Biochemist: The site on this hydrogenase maturation protease from Oscillatoria sp. FACHB-1407 is largely hydrophobic helix surface, with acidic residues on one side and loops on the other. How does a nanobody cover the greasy part while accommodating its polar borders?

The target sequence is: MNVNTVNQTILVIGYGNSLRGDDGVGPHIASHVATWKIPHVEAIAVQQLTPDLAERLIEVDLVIFVDANLTHTKTVQVCPITISDSGMVTGHWCEPSILLAITQALYGHHPKAWWVTVPGSNFDLGETFSALIQQEINVALEAIHHLIQTARTTLYMKLE

The starting nanobody is: QVQLVESGGGLVQAGASLRLSCAASGSIDDNTFNVMGWYRQAPGKQRELVAAILDDASIPNYADSVKGRFTISRDRAKNMVYLQMNSLKPEDTAVYYCNFKEFNWPNVYDSWGQGTQVTVSS

Predicted structure:
Amino acid sequence: MNVNTVNQTILVIGYGNSLRGDDGVGPHIASHVATWKIPHVEAIAVQQLTPDLAERLIEVDLVIFVDANLTHTKTVQVCPITISDSGMVTGHWCEPSILLAITQALYGHHPKAWWVTVPGSNFDLGETFSALIQQEINVALEAIHHLIQTARTTLYMKLE
Amino acid sequence: QVQLVESGGGLVQAGASLRLSCAASGSIDDNTFNVMGWYRQAPGKQRELVAAILDDASIPNYADSVKGRFTISRDRAKNMVYLQMNSLKPEDTAVYYCNFKEFNWPNVYDSWGQGTQVTVSS
């Protein structure tokens, strides 16, 4: 059965510099998600988030941002991104939050958003992932898959 | 803080044109993104977005009700935004407000002008 509907679309954006070690994990994960070929799910890889992506954001119901981050924790983090009624960025203070705020300012609306961060340990010049981040890639992929399936389940229940 | 001064409103007949201007002054950070836009509020209605444009003028957007008739433009050097309003209709009657949003992580700074009245007679 085709579970696609006209109004439930998902965009996965993996961002980071693939020439800077673990900072390439976002693009890597986005490329992997693209191989899943899930209807109405798109995945793109970019080096950095830019305001022109706002036009892509207004075409989807849900966006999932994926990047590497040097954190004190050693686990994948999955956080919702919210913008207050006043337009102030709340929650996680990063480029995804600002891009959503710009999208809201330009278009008057924005999609629901999640931020998935993968713990990285080496951001020096190079194309090789650390052993630590390789372990966490699968955790991030499982989290993204879960977010996608949760969104698709919500859509199915609305149609019924 | 950013201060906004609108001009160009007035009373016109349906089908006419008006050009609104908005000057932004004050402390503007050239290293951050900002969006300037026009909102309008008719008596008894909610304020609604009319048009908005990113600081480098690369991404304009329009409400469906004005698309094709209104054009937003921006002079980055002068910190000016303009709204060219063509083929005006009585339903365009409202107070038009200039808006400036500056995205200076972790904050979004939001400034509004005092408004300028546009009245379109049939």

Structural biologist: Every structure and binding effect we discuss comes from a model, so none is an experimental observation. Numbering runs sequentially along each chain, with no antibody scheme.

At the start, the binder's CDR1 and CDR2 cover target Pro51, Asp52, Ile102, Ala105 and Leu106. Binder Asn61 hydrogen-bonds to the Leu106 backbone and, with framework Leu49, touches target Tyr107. CDR3 reaches across target Ile98 and Ala101 to Met88 and Trp93. Each step is compared with the incumbent, the best design so far.

Biochemist: What does Trp105Ser/Pro106Tyr in CDR3 do?

Structural biologist: Predicted binding is essentially unchanged, so the starting design stays. Binder Trp105 lies against target Trp93, Cys94 and Ile98, and Pro106 against Trp93, whereas both replacements only graze Trp93. Those contacts may be dispensable, though the paired substitutions could mask each other's effects.

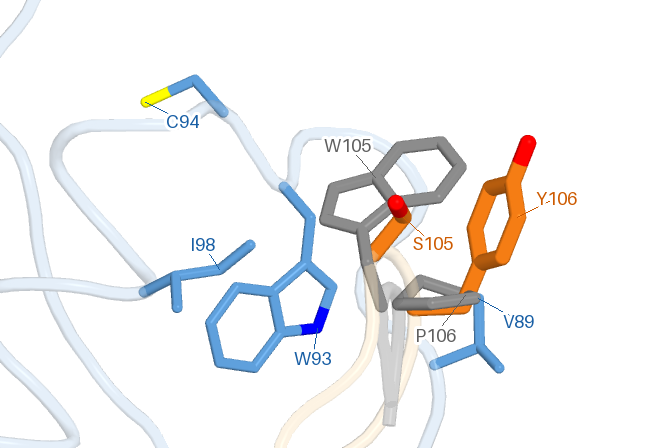
Trp105Ser/Pro106Tyr near target Val89, Trp93, Cys94 and Ile98, with old side chains gray, new ones orange and target residues blue. These views use one predicted model apiece and draw its polar contacts as dashes; the text follows the consensus of the predictions, so the two can differ.

Biochemist: And Phe33Asp in CDR1?

Structural biologist: It is predicted to be neutral and is not kept. Aspartate touches target Pro51 and Ile102, as phenylalanine does, although binder Ile59 loses target Leu106. A ring is apparently not essential here.

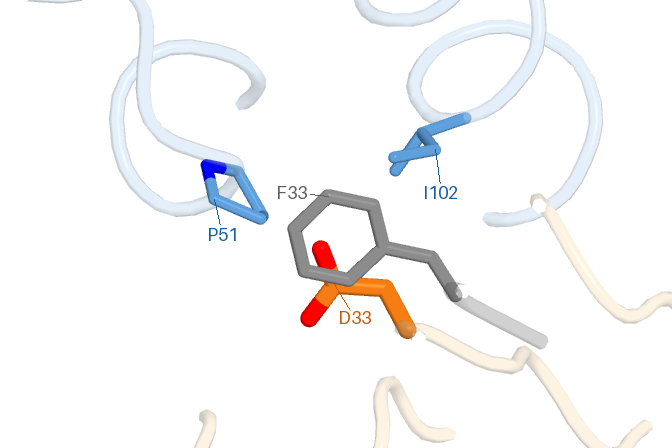
Phe33Asp beside target Pro51 and Ile102.

Biochemist: What about Phe33Leu?

Structural biologist: That variant is a poorer predicted binder. Leucine keeps target Pro51 but loses Ile102, and binder Ile59 again parts from target Leu106. Since the aspartate variant tolerates that second loss, Ile102 is the likelier explanation. Reaching both target residues may count for more than hydrophobicity.

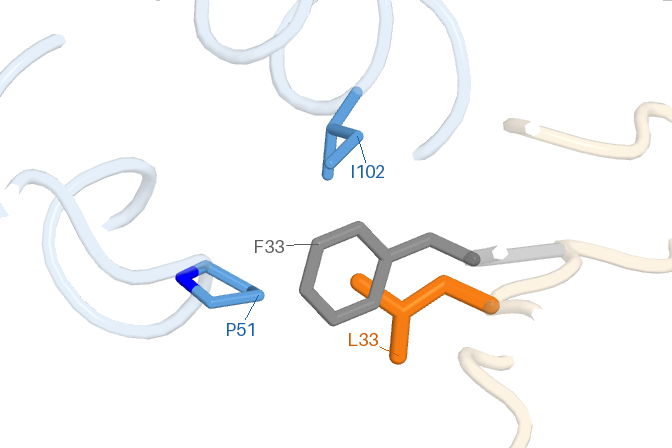
Phe33Leu with target Pro51 and Ile102.

Biochemist: How does Ile59Leu in CDR2 fare?

Structural biologist: Predicted binding is improved, and this becomes the incumbent. Isoleucine touches target Asp52 and Leu106, while leucine touches Glu55 and Leu106. Moving the branch one carbon outward may fit better between the hydrophobic patch and its acidic border, where the methylenes of glutamate offer some nonpolar surface.

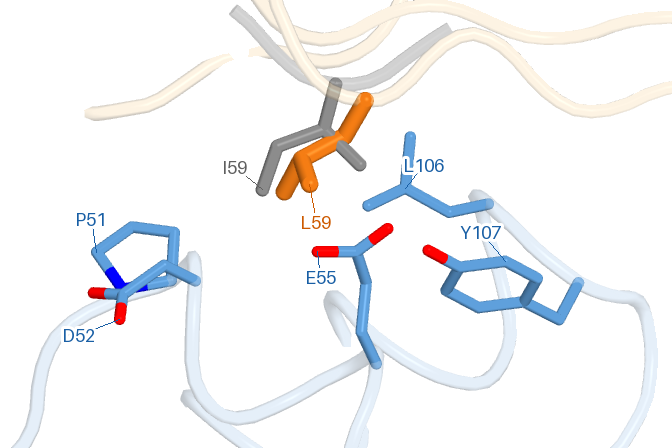
Ile59Leu among target Pro51, Asp52, Glu55, Leu106 and Tyr107.

Biochemist: Staying in CDR2, what happens with Ala52Lys?

Structural biologist: The predicted effect is strongly negative. The alanine methyl rests against target Leu106, and with lysine the model finds no reliable binding arrangement. There are no new contacts to interpret, but a long, charged side chain probably has neither room nor a partner there.

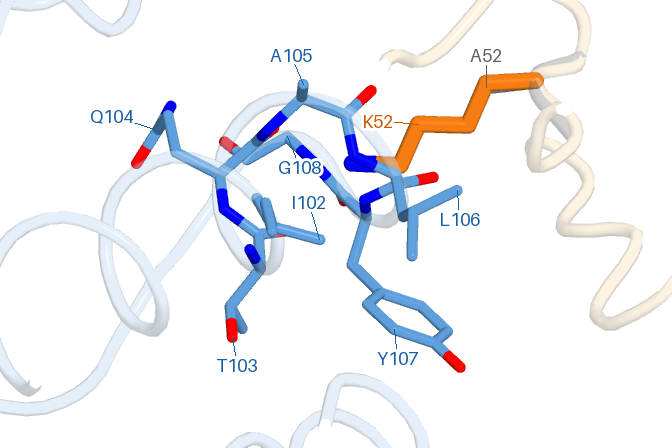
Ala52Lys laid onto the earlier design's pose, near the target stretch from Ile102 to Gly108.

Biochemist: And Asn107Lys in CDR3?

Structural biologist: Predicted binding is about the same, so the incumbent stands. Asparagine and lysine each only brush target Trp93, consistent with a position at the fringe of the interface.

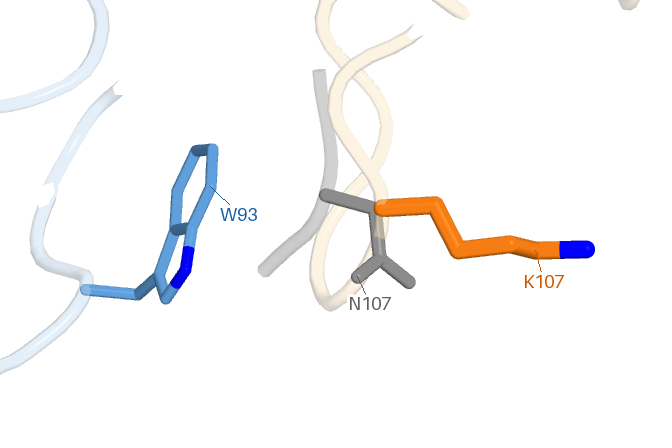
Asn107Lys near target Trp93.

Biochemist: What comes of Leu59Phe, back in CDR2?

Structural biologist: It is predicted to be deleterious. Leucine spans target Glu55 and Leu106, whereas phenylalanine meets Pro51, Asp52 and Glu55 and gives up Leu106. The ring seems to trade a hydrophobic partner for more of the acidic border, a less suitable setting.

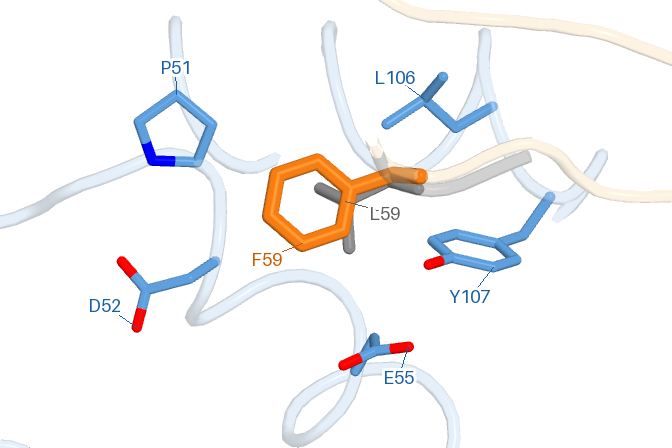
Leu59Phe among target Pro51, Asp52, Glu55, Leu106 and Tyr107.

Biochemist: How about Asp110Arg in CDR3?

Structural biologist: Predicted binding is reduced. Aspartate scarcely reaches target Ser86, while arginine donates a hydrogen bond to its backbone, so the contacts do not explain the decline. In general, an exposed hydrogen bond may gain little, because it replaces bonds to water and restrains a flexible side chain.

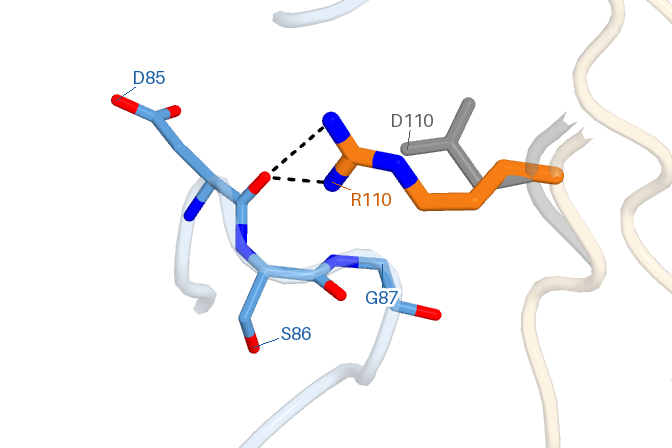
Asp110Arg beside target Asp85, Ser86 and Gly87.

Biochemist: What does Asn107Tyr do in the same loop?

Structural biologist: The predicted effect is neutral, and asparagine stays. Its glancing contact with target Trp93 disappears, and tyrosine finds no consistent partner. An aromatic ring close to a tryptophan does not necessarily stack against it.

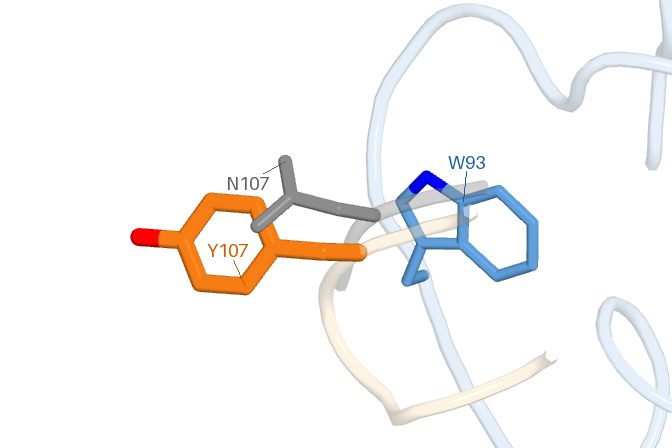
Asn107Tyr near target Trp93.

Biochemist: And Val35Leu in CDR1?

Structural biologist: This is a much poorer predicted binder. Valine sits against target Ala105 and Leu106, and the leucine variant cannot be placed on the target with confidence. I infer a fit so close that one extra carbon and a shifted branch disrupt it.

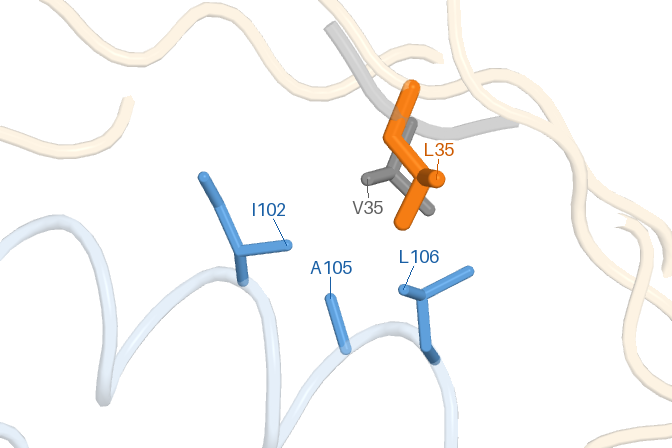
Val35Leu with target Ile102, Ala105 and Leu106.

Biochemist: What is the result of Leu54Tyr in CDR2?

Structural biologist: Predicted binding is sharply reduced. Leucine contacts the nonpolar ring of target Pro51, but tyrosine leaves the complex without a dependable pose. Its longer, rigid side chain may not fit the space that leucine fills.

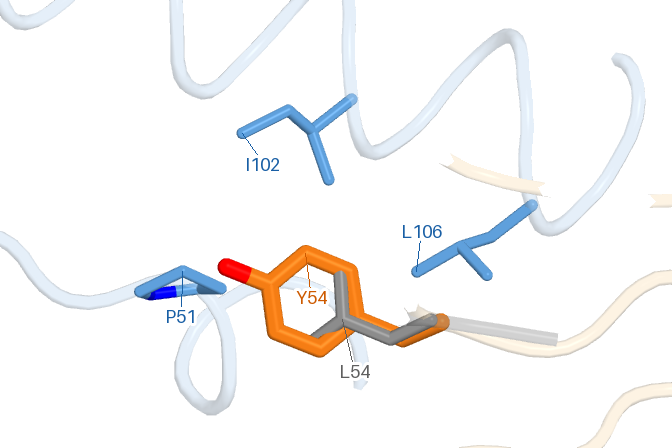
Leu54Tyr near target Pro51, Ile102 and Leu106.

Biochemist: What about Val35Tyr in CDR1?

Structural biologist: It is predicted to be strongly deleterious. No trustworthy arrangement replaces the one in which valine meets target Ala105 and Leu106. Together with the leucine result, this suggests there is little spare room against that helix.

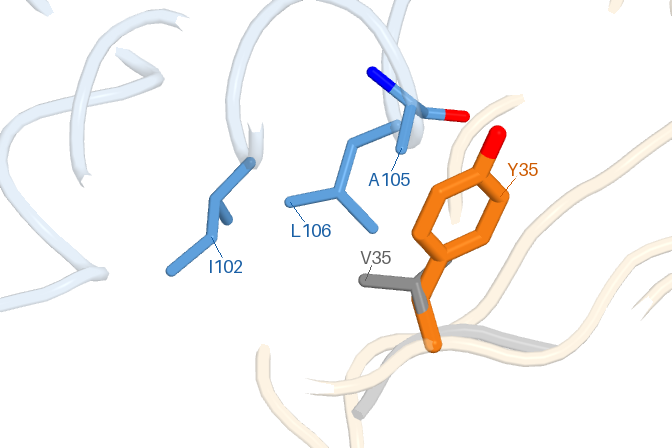
Val35Tyr laid onto the earlier design's pose, beside target Ile102, Ala105 and Leu106.

Biochemist: How does Ile53Phe in CDR2 turn out?

Structural biologist: The predicted effect is negative. Either side chain only skims target Leu106, but contacts shift elsewhere: binder Leu54 gains Leu106, Phe103 gains target Ala105, and Pro106 loses target Trp93. The ring may disturb how the loops sit, though these mixed changes give no clear cause.

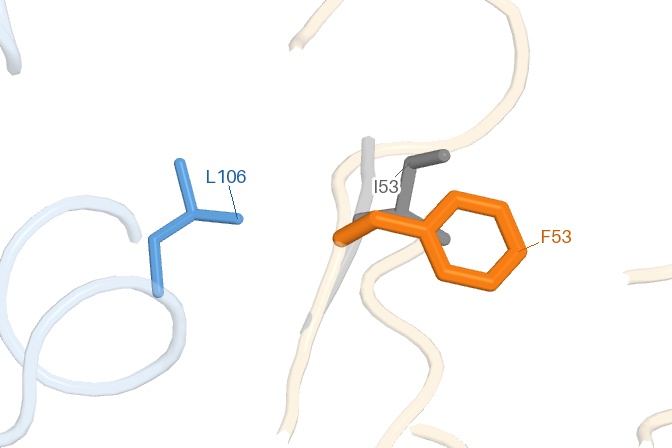
Ile53Phe near target Leu106.

Biochemist: And next door, Leu54Pro?

Structural biologist: It makes a poorer predicted binder. Proline touches target Leu106 instead of Pro51. Binder Phe103 picks up target Ala105, but Leu59 loses both Glu55 and Leu106. Proline's short reach and restricted backbone plausibly reshape CDR2, pulling its neighbor off the target.

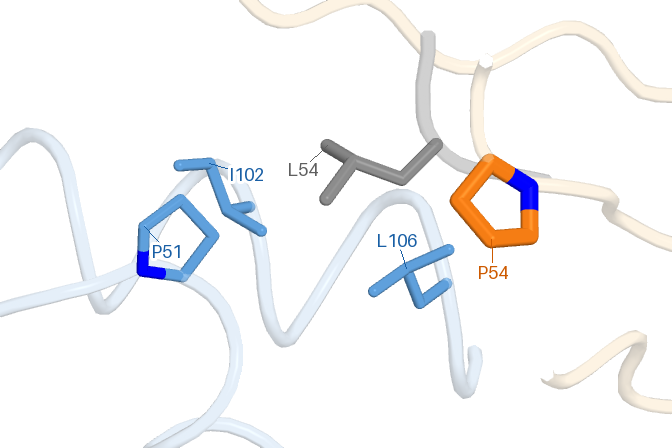
Leu54Pro with target Pro51, Ile102 and Leu106.

Biochemist: What does Leu54Ile do?

Structural biologist: Predicted binding is greatly reduced. Where leucine rests on target Pro51, the isoleucine variant yields no convincing pose. The two are isomers of similar hydrophobicity, so shape is the likely issue, perhaps because isoleucine branches right beside the backbone.

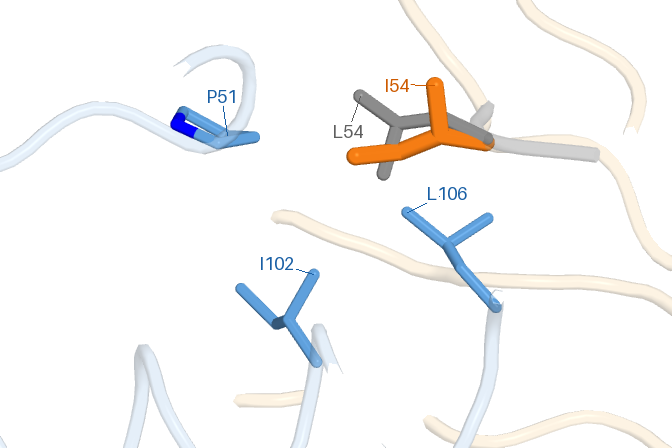
Leu54Ile near target Pro51, Ile102 and Leu106.

Biochemist: How about Phe33Tyr/Trp105Ser, spanning CDR1 and CDR3?

Structural biologist: The pair gives a better predicted binder and joins Leu59 in the new incumbent. Tyr33 keeps phenylalanine's contacts with target Pro51 and Ile102. Ser105 gives up tryptophan's contact with target Ile98, but stays against Trp93 and adds a hydrogen bond to it. That bond may help, yet neither substitution appears alone, so neither can claim the credit.

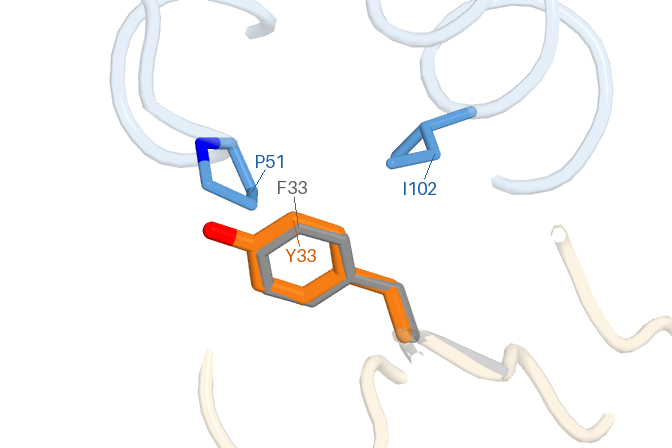
The Phe33Tyr substitution beside target Pro51 and Ile102.

Biochemist: What does Asn107Lys do in this background?

Structural biologist: Here it is predicted to be beneficial, and it is carried forward. Lysine, like asparagine, still only grazes target Trp93. Elsewhere, binder Asp110 gains target Met88, while Ser105 loses its hydrogen bond to Trp93 and Pro106 loses its contact there. The benefit may come indirectly from CDR3 settling differently. The same substitution is neutral before Phe33Tyr/Trp105Ser, so its effect appears to depend on context.

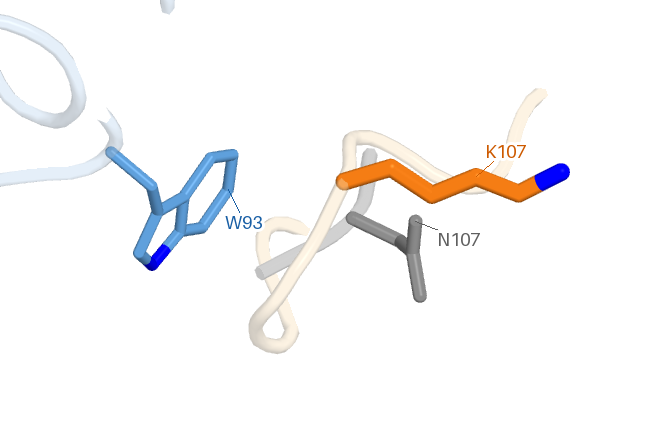
Asn107Lys beside target Trp93.

Biochemist: And Leu54Gln in CDR2?

Structural biologist: The predicted effect is large and negative. Glutamine loses leucine's contact with target Pro51 and only brushes Leu106, while binder Leu59 comes away from Pro51, Glu55 and Leu106. A polar amide probably suits this nonpolar spot poorly. As with proline, the disturbance extends to position 59, suggesting that Leu54 helps seat the loop.

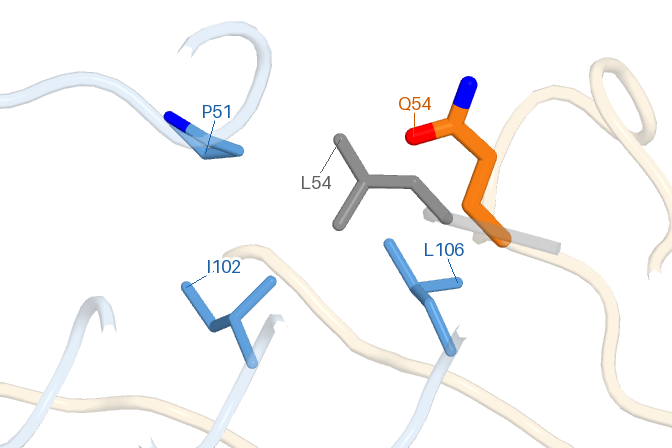
Leu54Gln with target Pro51, Ile102 and Leu106.

Biochemist: Which design comes out best overall?

Structural biologist: The one carrying Phe33Tyr/Ile59Leu/Trp105Ser/Asn107Lys. It is a far better predicted binder than the start, and its interface is modelled with confidence.

Its sequence is: QVQLVESGGGLVQAGASLRLSCAASGSIDDNTYNVMGWYRQAPGKQRELVAAILDDASLPNYADSVKGRFTISRDRAKNMVYLQMNSLKPEDTAVYYCNFKEFNSPKVYDSWGQGTQVTVSS

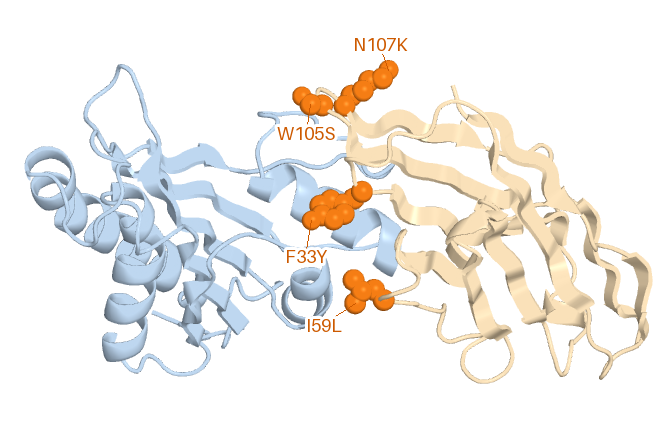
The whole final complex, with the target pale blue, the binder pale orange and side chains that differ from the start as orange spheres.

Biochemist: So what does this target want from a binder?

Structural biologist: The predictions favor a closely fitted nonpolar surface over target Pro51, Ile102, Ala105 and Leu106. On the binder, that means small Val35 and Ala52 against the helix bearing Leu106, Leu54 against Pro51, and Leu59 linking Leu106 to Pro51, Asp52 and Glu55. Position 33 does best when it reaches both Pro51 and Ile102, as tyrosine does.

Binder Leu49 beside target Tyr107, Asn61 with its hydrogen bond to the Leu106 backbone, and Phe103 against Ala101 and Ile102 persist from the start, though their alternatives are untested. Toward target Met88 and Trp93, where binder Val108 and Asp110 make contact, CDR3 is more forgiving, and Ser105 with Lys107 is favored in the Tyr33 background.

The predictions argue most strongly against enlarging binder Val35 or Ala52 and against replacing Leu54, even with its isomer. They also disfavor leucine at 33, phenylalanine at 53 or 59, and arginine at 110. Across the hydrophobic center, matching the shape appears to matter more than adding bulk.